Designing a minibinder for a Pseudomonas S24 family peptidase

How does a small protein hold a surface where oily side chains, charges and exposed backbone lie side by side? This site on an S24 family peptidase from Pseudomonas requires a partner to bury nonpolar groups while compensating polar ones for the water they lose. All structures and binding changes here are computed by a model, and none is measured.

The target sequence is: MNAALPIEADDKLVSIDDLIHLRSPSVYLVKVDGESMQGAGIFSGDLLVVDRLVESKSGDIIIAAVNGEATCKRMVIREGRVVLVADNPKYPSRYILEGDQFEVWGVVTHSIRDHDRGL

The 79-residue starting binder is: MSAKELPDEALRLAIRLLQDESPSEVARTAGENLAFFEREYARLRGGMSELQQALMELFIRFLDRIIRGEPPALWQSVQ

Predicted structure:
Amino acid sequence: MNAALPIEADDKLVSIDDLIHLRSPSVYLVKVDGESMQGAGIFSGDLLVVDRLVESKSGDIIIAAVNGEATCKRMVIREGRVVLVADNPKYPSRYILEGDQFEVWGVVTHSIRDHDRGL
Amino acid sequence: MSAKELPDEALRLAIRLLQDESPSEVARTAGENLAFFEREYARLRGGMSELQQALMELFIRFLDRIIRGEPPALWQSVQ
């Protein structure tokens, strides 16, 4: 049973810009399978809304391939280097070094989780 | 199926399709469900919020992409 949420109390308030982005053909769904981003409110089993046309910047949560392995991490620029940071202390940061194959596939804009509560 | 239930069912299907199954099984399941979700959405959308409508359209587009062979092949799941 859904409960009405106060506008001022809910981080999940949807802007007109959010609705436009969700309808964009550049937006894809990706499943989370892991625990590295729990501190950002992203849990295993969640669906991520990922935009492939948004340019990534420091602080963004991204979907990337590092040496062919897909990952979801926060991208941070430190001293001119890309660092992939987990929002979970059990997972170490990964510096992207010369010789690594690093490709940003898209920027995570929203996460979706199945609850007893409605959207 | 009600206007409030359909987005939840679409979400559950999306989660199932993104599990570790072969691409041909994922495409078959998407193909079996697309017409149902298109029909039910067309019938029920007037009772949905703008967010629910946007999410339903995203999920329908997700199914259509799978059927048409536009796989996000890199990203079956991410850690």

The binder meets the target through its first helix, third helix and terminal loop. Each mutant is compared with the parent, the best design so far.

What happens when we change binder Ala54 to Ser, in the third helix? Predicted binding is reduced. Alanine rests against target Leu22 and Arg23, whereas the mutant cannot be placed reliably. A hydroxyl may be costly to bury here.

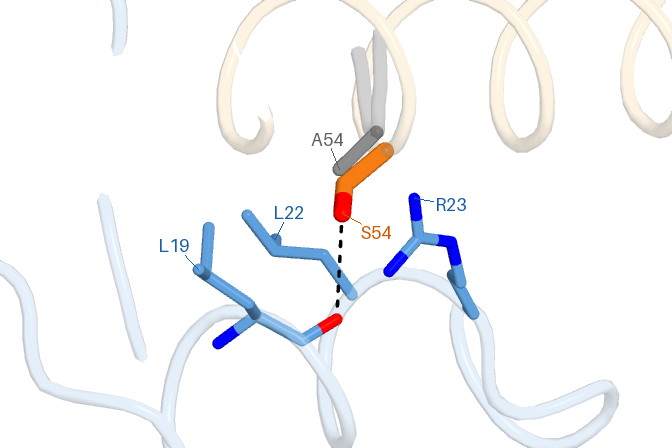
Ala54 to Ser is shown with the old side chain gray, the new one orange, and target Leu19, Leu22 and Arg23 blue. The close-ups each come from a single predicted structure, whose polar contacts are dashed; the text counts only contacts that most of the models share.

And Ala54 to Asn? This replacement is predicted to destabilize the complex, again leaving no dependable binding arrangement. Both results suggest that the spot beside target Leu22 prefers something small and nonpolar.

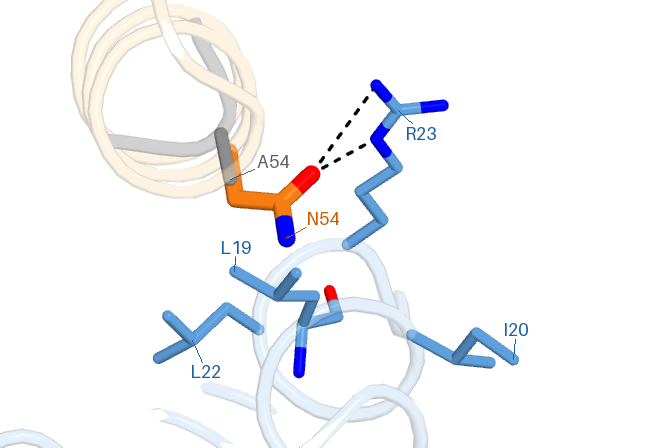
Ala54 to Asn is shown with target Leu19, Ile20, Leu22 and Arg23.

What about Leu51 to Arg, a turn earlier? Predicted binding is greatly improved, and this mutant becomes the parent. Leucine lies against target Val14 and Leu19, while arginine only grazes target Ile7, Glu8, Ala9 and Leu19. Elsewhere, binder Pro71 and Ser77 gain contact with target Trp105 and Lys31, respectively, although binder Arg45 nears the like-charged target Arg23. The acidic neighborhood may suit Arg51, but its light contacts hardly explain so large a gain.

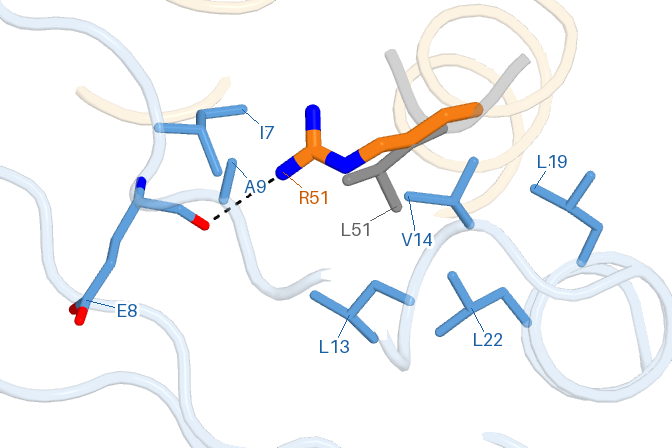
Leu51 to Arg is shown with target Ile7, Glu8, Ala9, Val14 and Leu19.

In the first helix, what does Arg12 to Gln do? It is predicted to destabilize the complex strongly. Arginine lightly touches target Asp114, and the mutant has no reliable placement. Charge attraction may matter even without close packing.

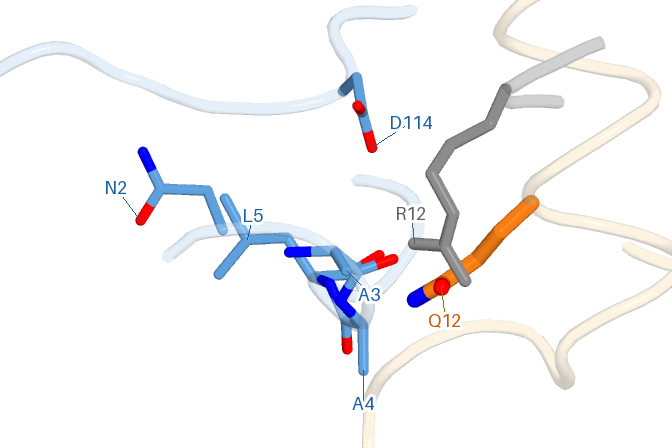
Arg12 to Gln is overlaid on the parent's pose, near target Leu5 and Asp114.

How does Leu74 to Phe fare in the terminal loop? Predicted binding is sharply reduced. Leucine sits against target Ala70, but with phenylalanine the binder's position becomes uncertain. Perhaps the rigid ring fits poorly.

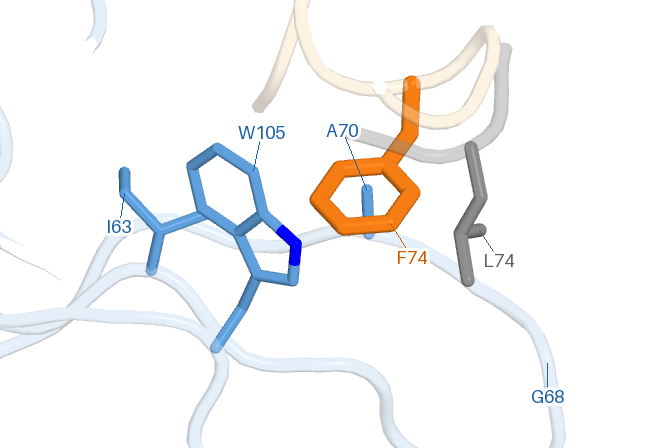
Leu74 to Phe is shown with target Ile63, Gly68, Ala70 and Trp105.

Does Asp8 to Glu, in the first helix, make a difference? Predicted binding is greatly reduced. Aspartate brushes target Ile7, glutamate finds no lasting partner, and binder Phe59 loses target Leu29. The binder may shift, though the contacts do not reveal why.

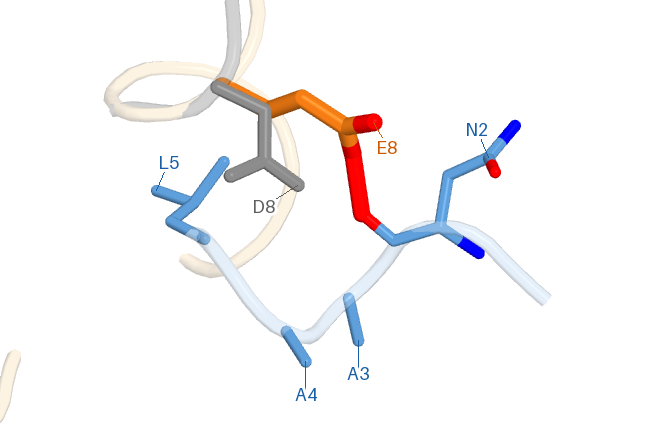
Asp8 to Glu is shown near target Ala4 and Leu5, with the parent overlaid on the new pose.

Suppose we combine Leu18 to Phe in the first helix with Glu50 to Asp in the third? The pair is predicted to destabilize the complex severely. In the parent, Leu18 touches target Lys31 and Glu50 forms a salt bridge with target Arg23. The mutant yields no trustworthy arrangement, and this result alone cannot separate the replacements.

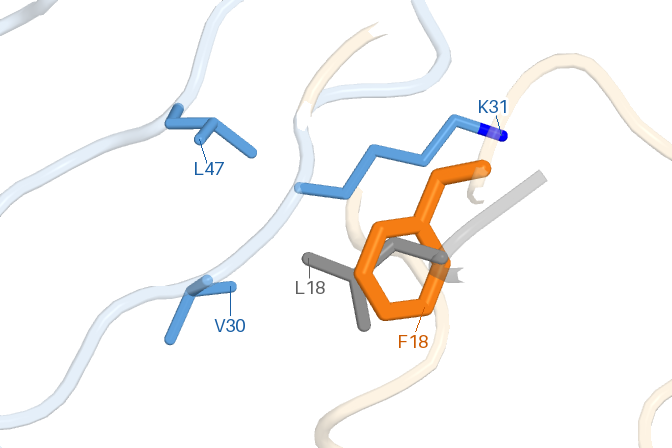
Leu18 to Phe is shown with target Val30, Lys31 and Leu47.

What of Arg12 to Tyr? Predicted binding is much reduced, and the light contact with target Asp114 gives way to an uncertain placement. Tyrosine and glutamine both remove the positive charge, a plausible common cause.

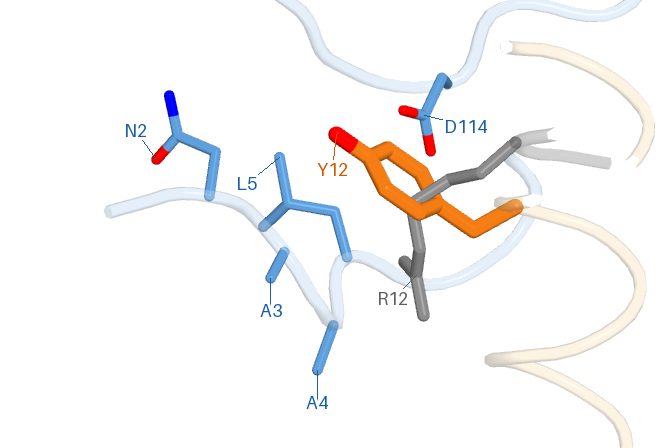
Arg12 to Tyr is overlaid on the parent's pose, near target Leu5 and Asp114.

What follows from Gln19 to Glu, late in the first helix? It is predicted to destabilize the complex greatly. Both side chains merely skim target Lys31, so the new charge earns no salt bridge. Binder Pro71 and Ser77 also lose their packing, suggesting a disturbed loop.

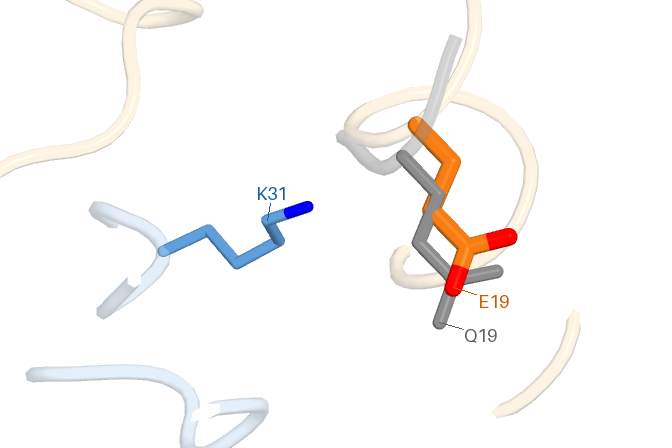
Gln19 to Glu is shown with target Lys31.

How about Asp8 to Glu together with Pro71 to Phe in the loop? Predicted binding is strongly reduced. Binder position 8 trades its brush with target Ile7 for a possibly repulsive approach to target Asp116. Phenylalanine keeps proline's contact with target Tyr28 but loses target Trp105. Since the glutamate is harmful alone, the ring's share is unclear.

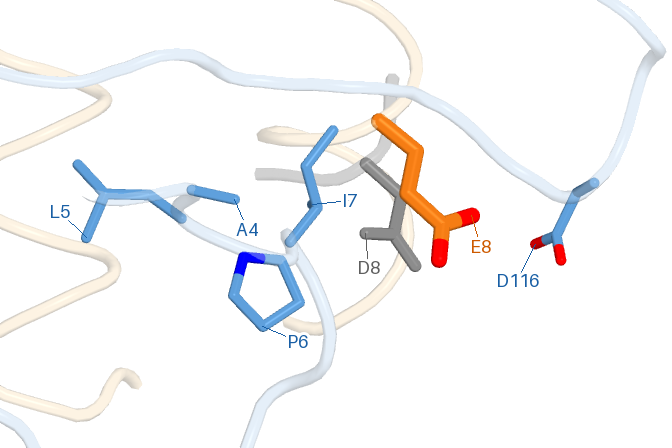
Asp8 to Glu is shown with target Pro6, Ile7 and Asp116.

What does Glu50 to Asp do by itself? Predicted binding is essentially unchanged, and the parent stays. The shorter acid gives up the salt bridge, only grazing target Leu19 and Arg23. That bridge seems dispensable, which points to binder Phe18, alone or in combination, in the earlier pair.

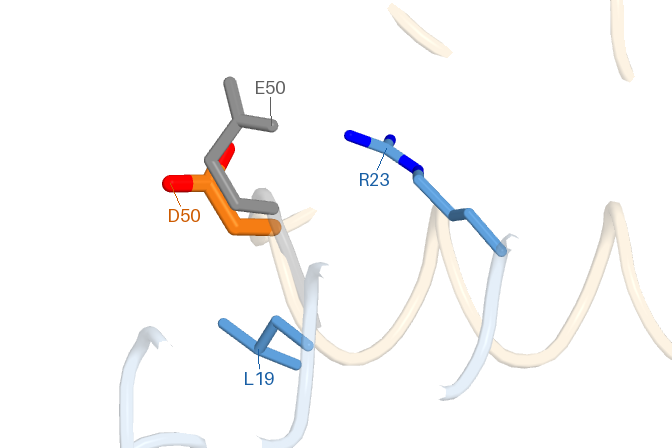
Glu50 to Asp is shown with target Leu19 and Arg23.

What if Asp8 to Arg accompanies Ser77 to Arg in the loop? Together they are predicted to stabilize the complex, and both enter the parent. Where aspartate brushes target Ile7, Arg8 forms salt bridges with target Glu8 and Asp114. Binder Arg77 retains contact with target Lys31 and adds a bridge to target Asp33. Complementary charge probably outweighs a few contacts lost elsewhere, but neither replacement can claim the credit alone.

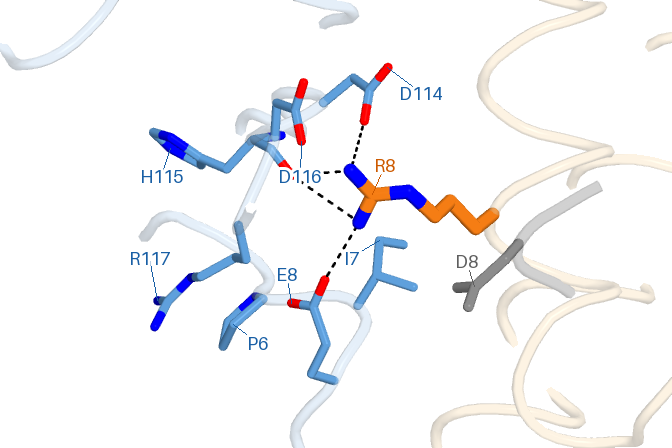
Asp8 to Arg is shown with target Ile7, Glu8, Asp114 and Asp116.

How does the loop take Trp75 to Pro? Predicted binding is greatly reduced. Tryptophan spans target Ile63, Ala64, Ala65, Ala70 and Trp105, and proline loses the two consecutive alanines. Its small ring probably buries less surface while constraining the backbone.

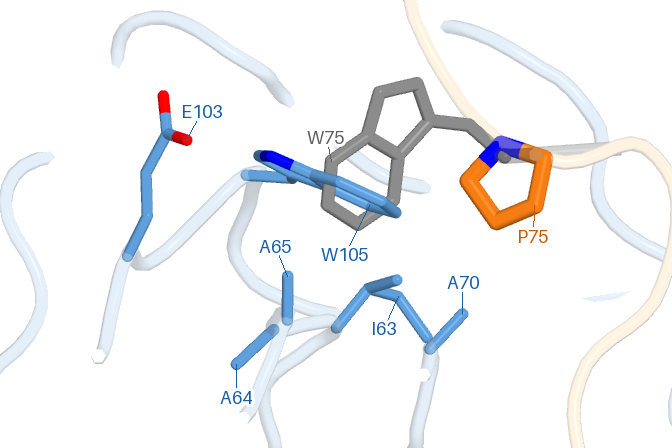
Trp75 to Pro is shown with target Ile63, Ala64, Ala65, Ala70 and Trp105.

And Glu38 to Gln, in the second helix? Predicted binding stays about the same, so the parent is kept. Neither side chain touches the target consistently, and a new backbone hydrogen bond from binder Gln79 to target Lys73 brings no evident benefit.

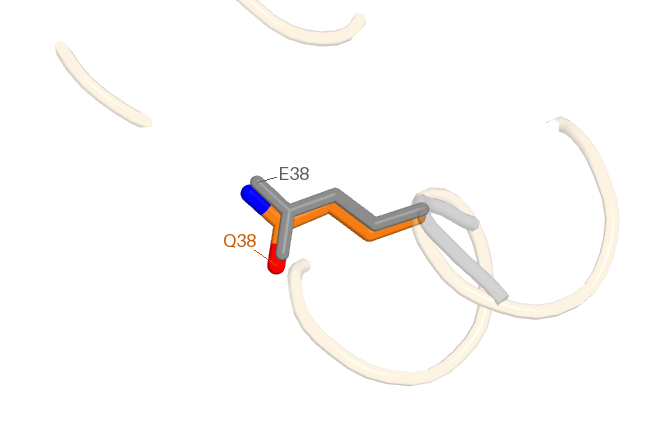
Glu38 to Gln is shown with no target residue close enough to draw.

What comes of Gln76 to Lys in the loop? It is predicted to destabilize the complex strongly. Glutamine shares a backbone-to-backbone hydrogen bond with target Lys31, which the new lysine scarcely reaches. Repulsion between the lysines or an altered loop shape could be responsible.

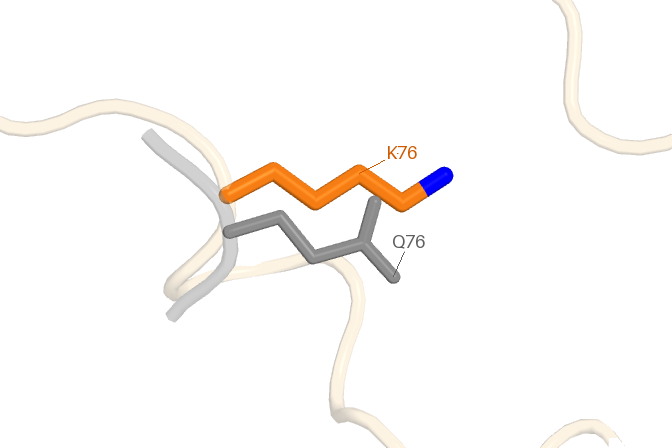
Gln76 to Lys is shown with no target residue within drawing range.

What does Phe62 to His do in the third helix? Predicted binding is improved, and histidine joins the parent. Both rings lie against target Leu29, so that contact does not explain the gain. The first helix may settle differently: binder Ile15 gains target Ile7 and Ile112, binder Leu11 loses contacts, and binder Leu18 takes over from Ile15 in hydrogen bonding to target Lys31.

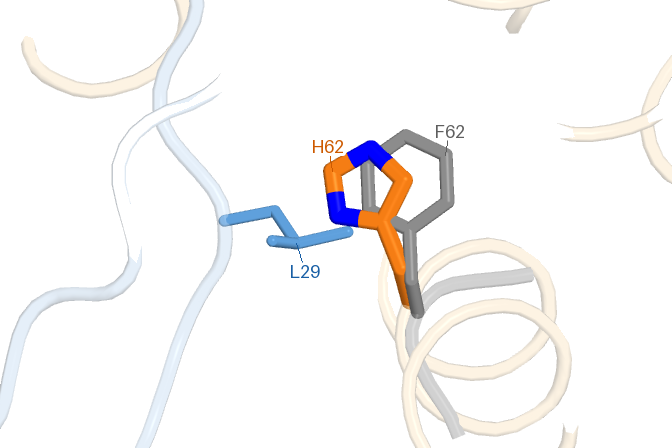
Phe62 to His is shown with target Leu29.

Suppose the first helix receives Arg16 to Val and Gln19 to His? Predicted binding is sharply reduced. Valine loses arginine's salt bridge to target Asp114. Histidine still hydrogen bonds to target Lys31 but lacks glutamine's bond to the backbone of target Gly45. Either loss could matter.

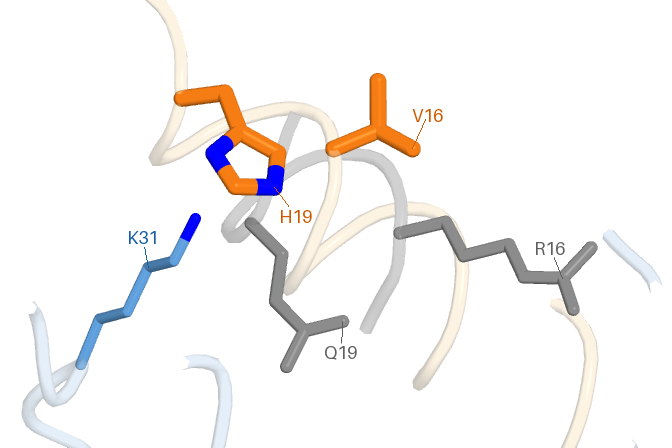
Gln19 to His and Arg16 to Val are shown with target Lys31, with the parent overlaid on the new pose.

How does Trp75 to Pro fare in the present parent? It is again predicted to destabilize the complex greatly. Of tryptophan's partners, proline keeps only target Ala70 and Trp105, reinforcing the inference that this patch needs broad coverage.

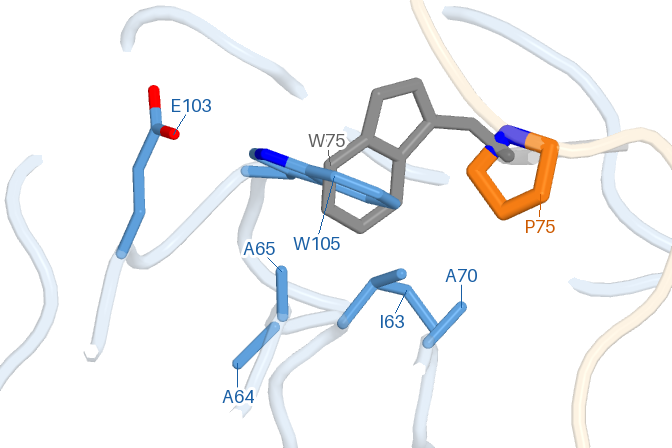
Trp75 to Pro is shown beside target Ile63, Ala64, Ala65, Ala70 and Trp105.

What about Arg8 to Glu with His62 to Gln? Predicted binding is much reduced. In this parent Arg8 rests on target Ile7, while glutamate holds no steady contact. Glutamine keeps the packing against target Leu29 and adds a hydrogen bond to its backbone. Earlier results cast suspicion on the glutamate, although this pair does not isolate it.

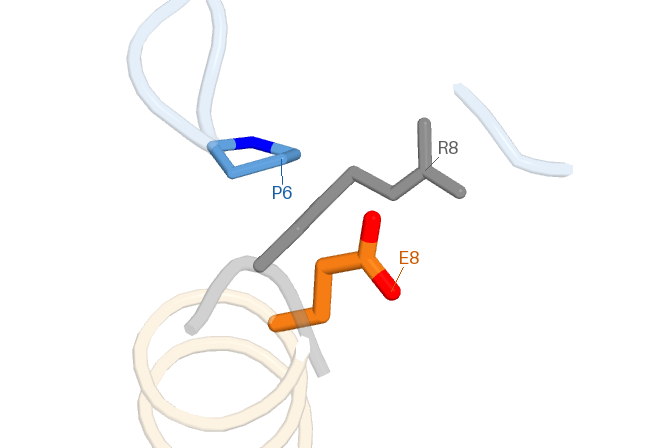
Arg8 to Glu is shown near target Pro6, with the parent overlaid on the new pose.

The best design carries Asp8 to Arg, Leu51 to Arg, Phe62 to His and Ser77 to Arg. Its interface is confidently modelled, and predicted binding is greatly improved over the start.

Its sequence is: MSAKELPREALRLAIRLLQDESPSEVARTAGENLAFFEREYARLRGGMSERQQALMELFIRHLDRIIRGEPPALWQRVQ

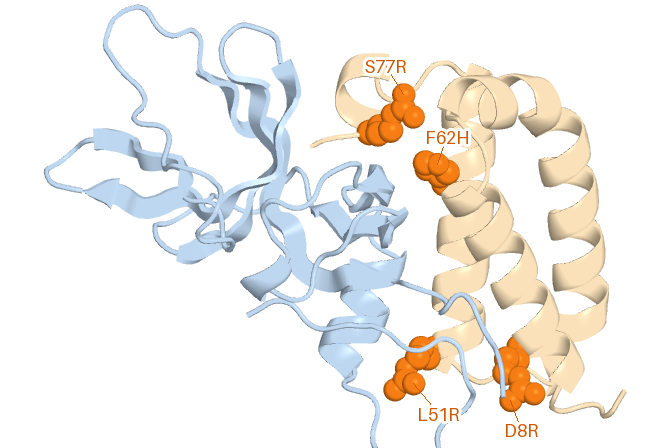
The final complex shows the target in pale blue and the binder in pale orange, with replaced side chains as orange spheres.

So what does this target want? The predictions favor a broad aromatic at binder position 75 over the patch around target Trp105, leucine at 74, and small, nonpolar alanine at 54. They favor arginine at binder positions 51 and 12, and at 8 and 77 as a pair, plausibly because of nearby target acids. Histidine is preferred to phenylalanine at binder position 62, beside target Leu29. Binder Gln76, Val78 and Gln79 complete the modelled interface by hydrogen bonding backbone to backbone.

The predictions disfavor glutamate at binder positions 8 and 19, polar replacements at 54, phenylalanine at 74 and probably 18, proline at 75, lysine at 76, and valine at 16 combined with histidine at 19. Conservative replacements at binder positions 38 and 50 are predicted to matter little.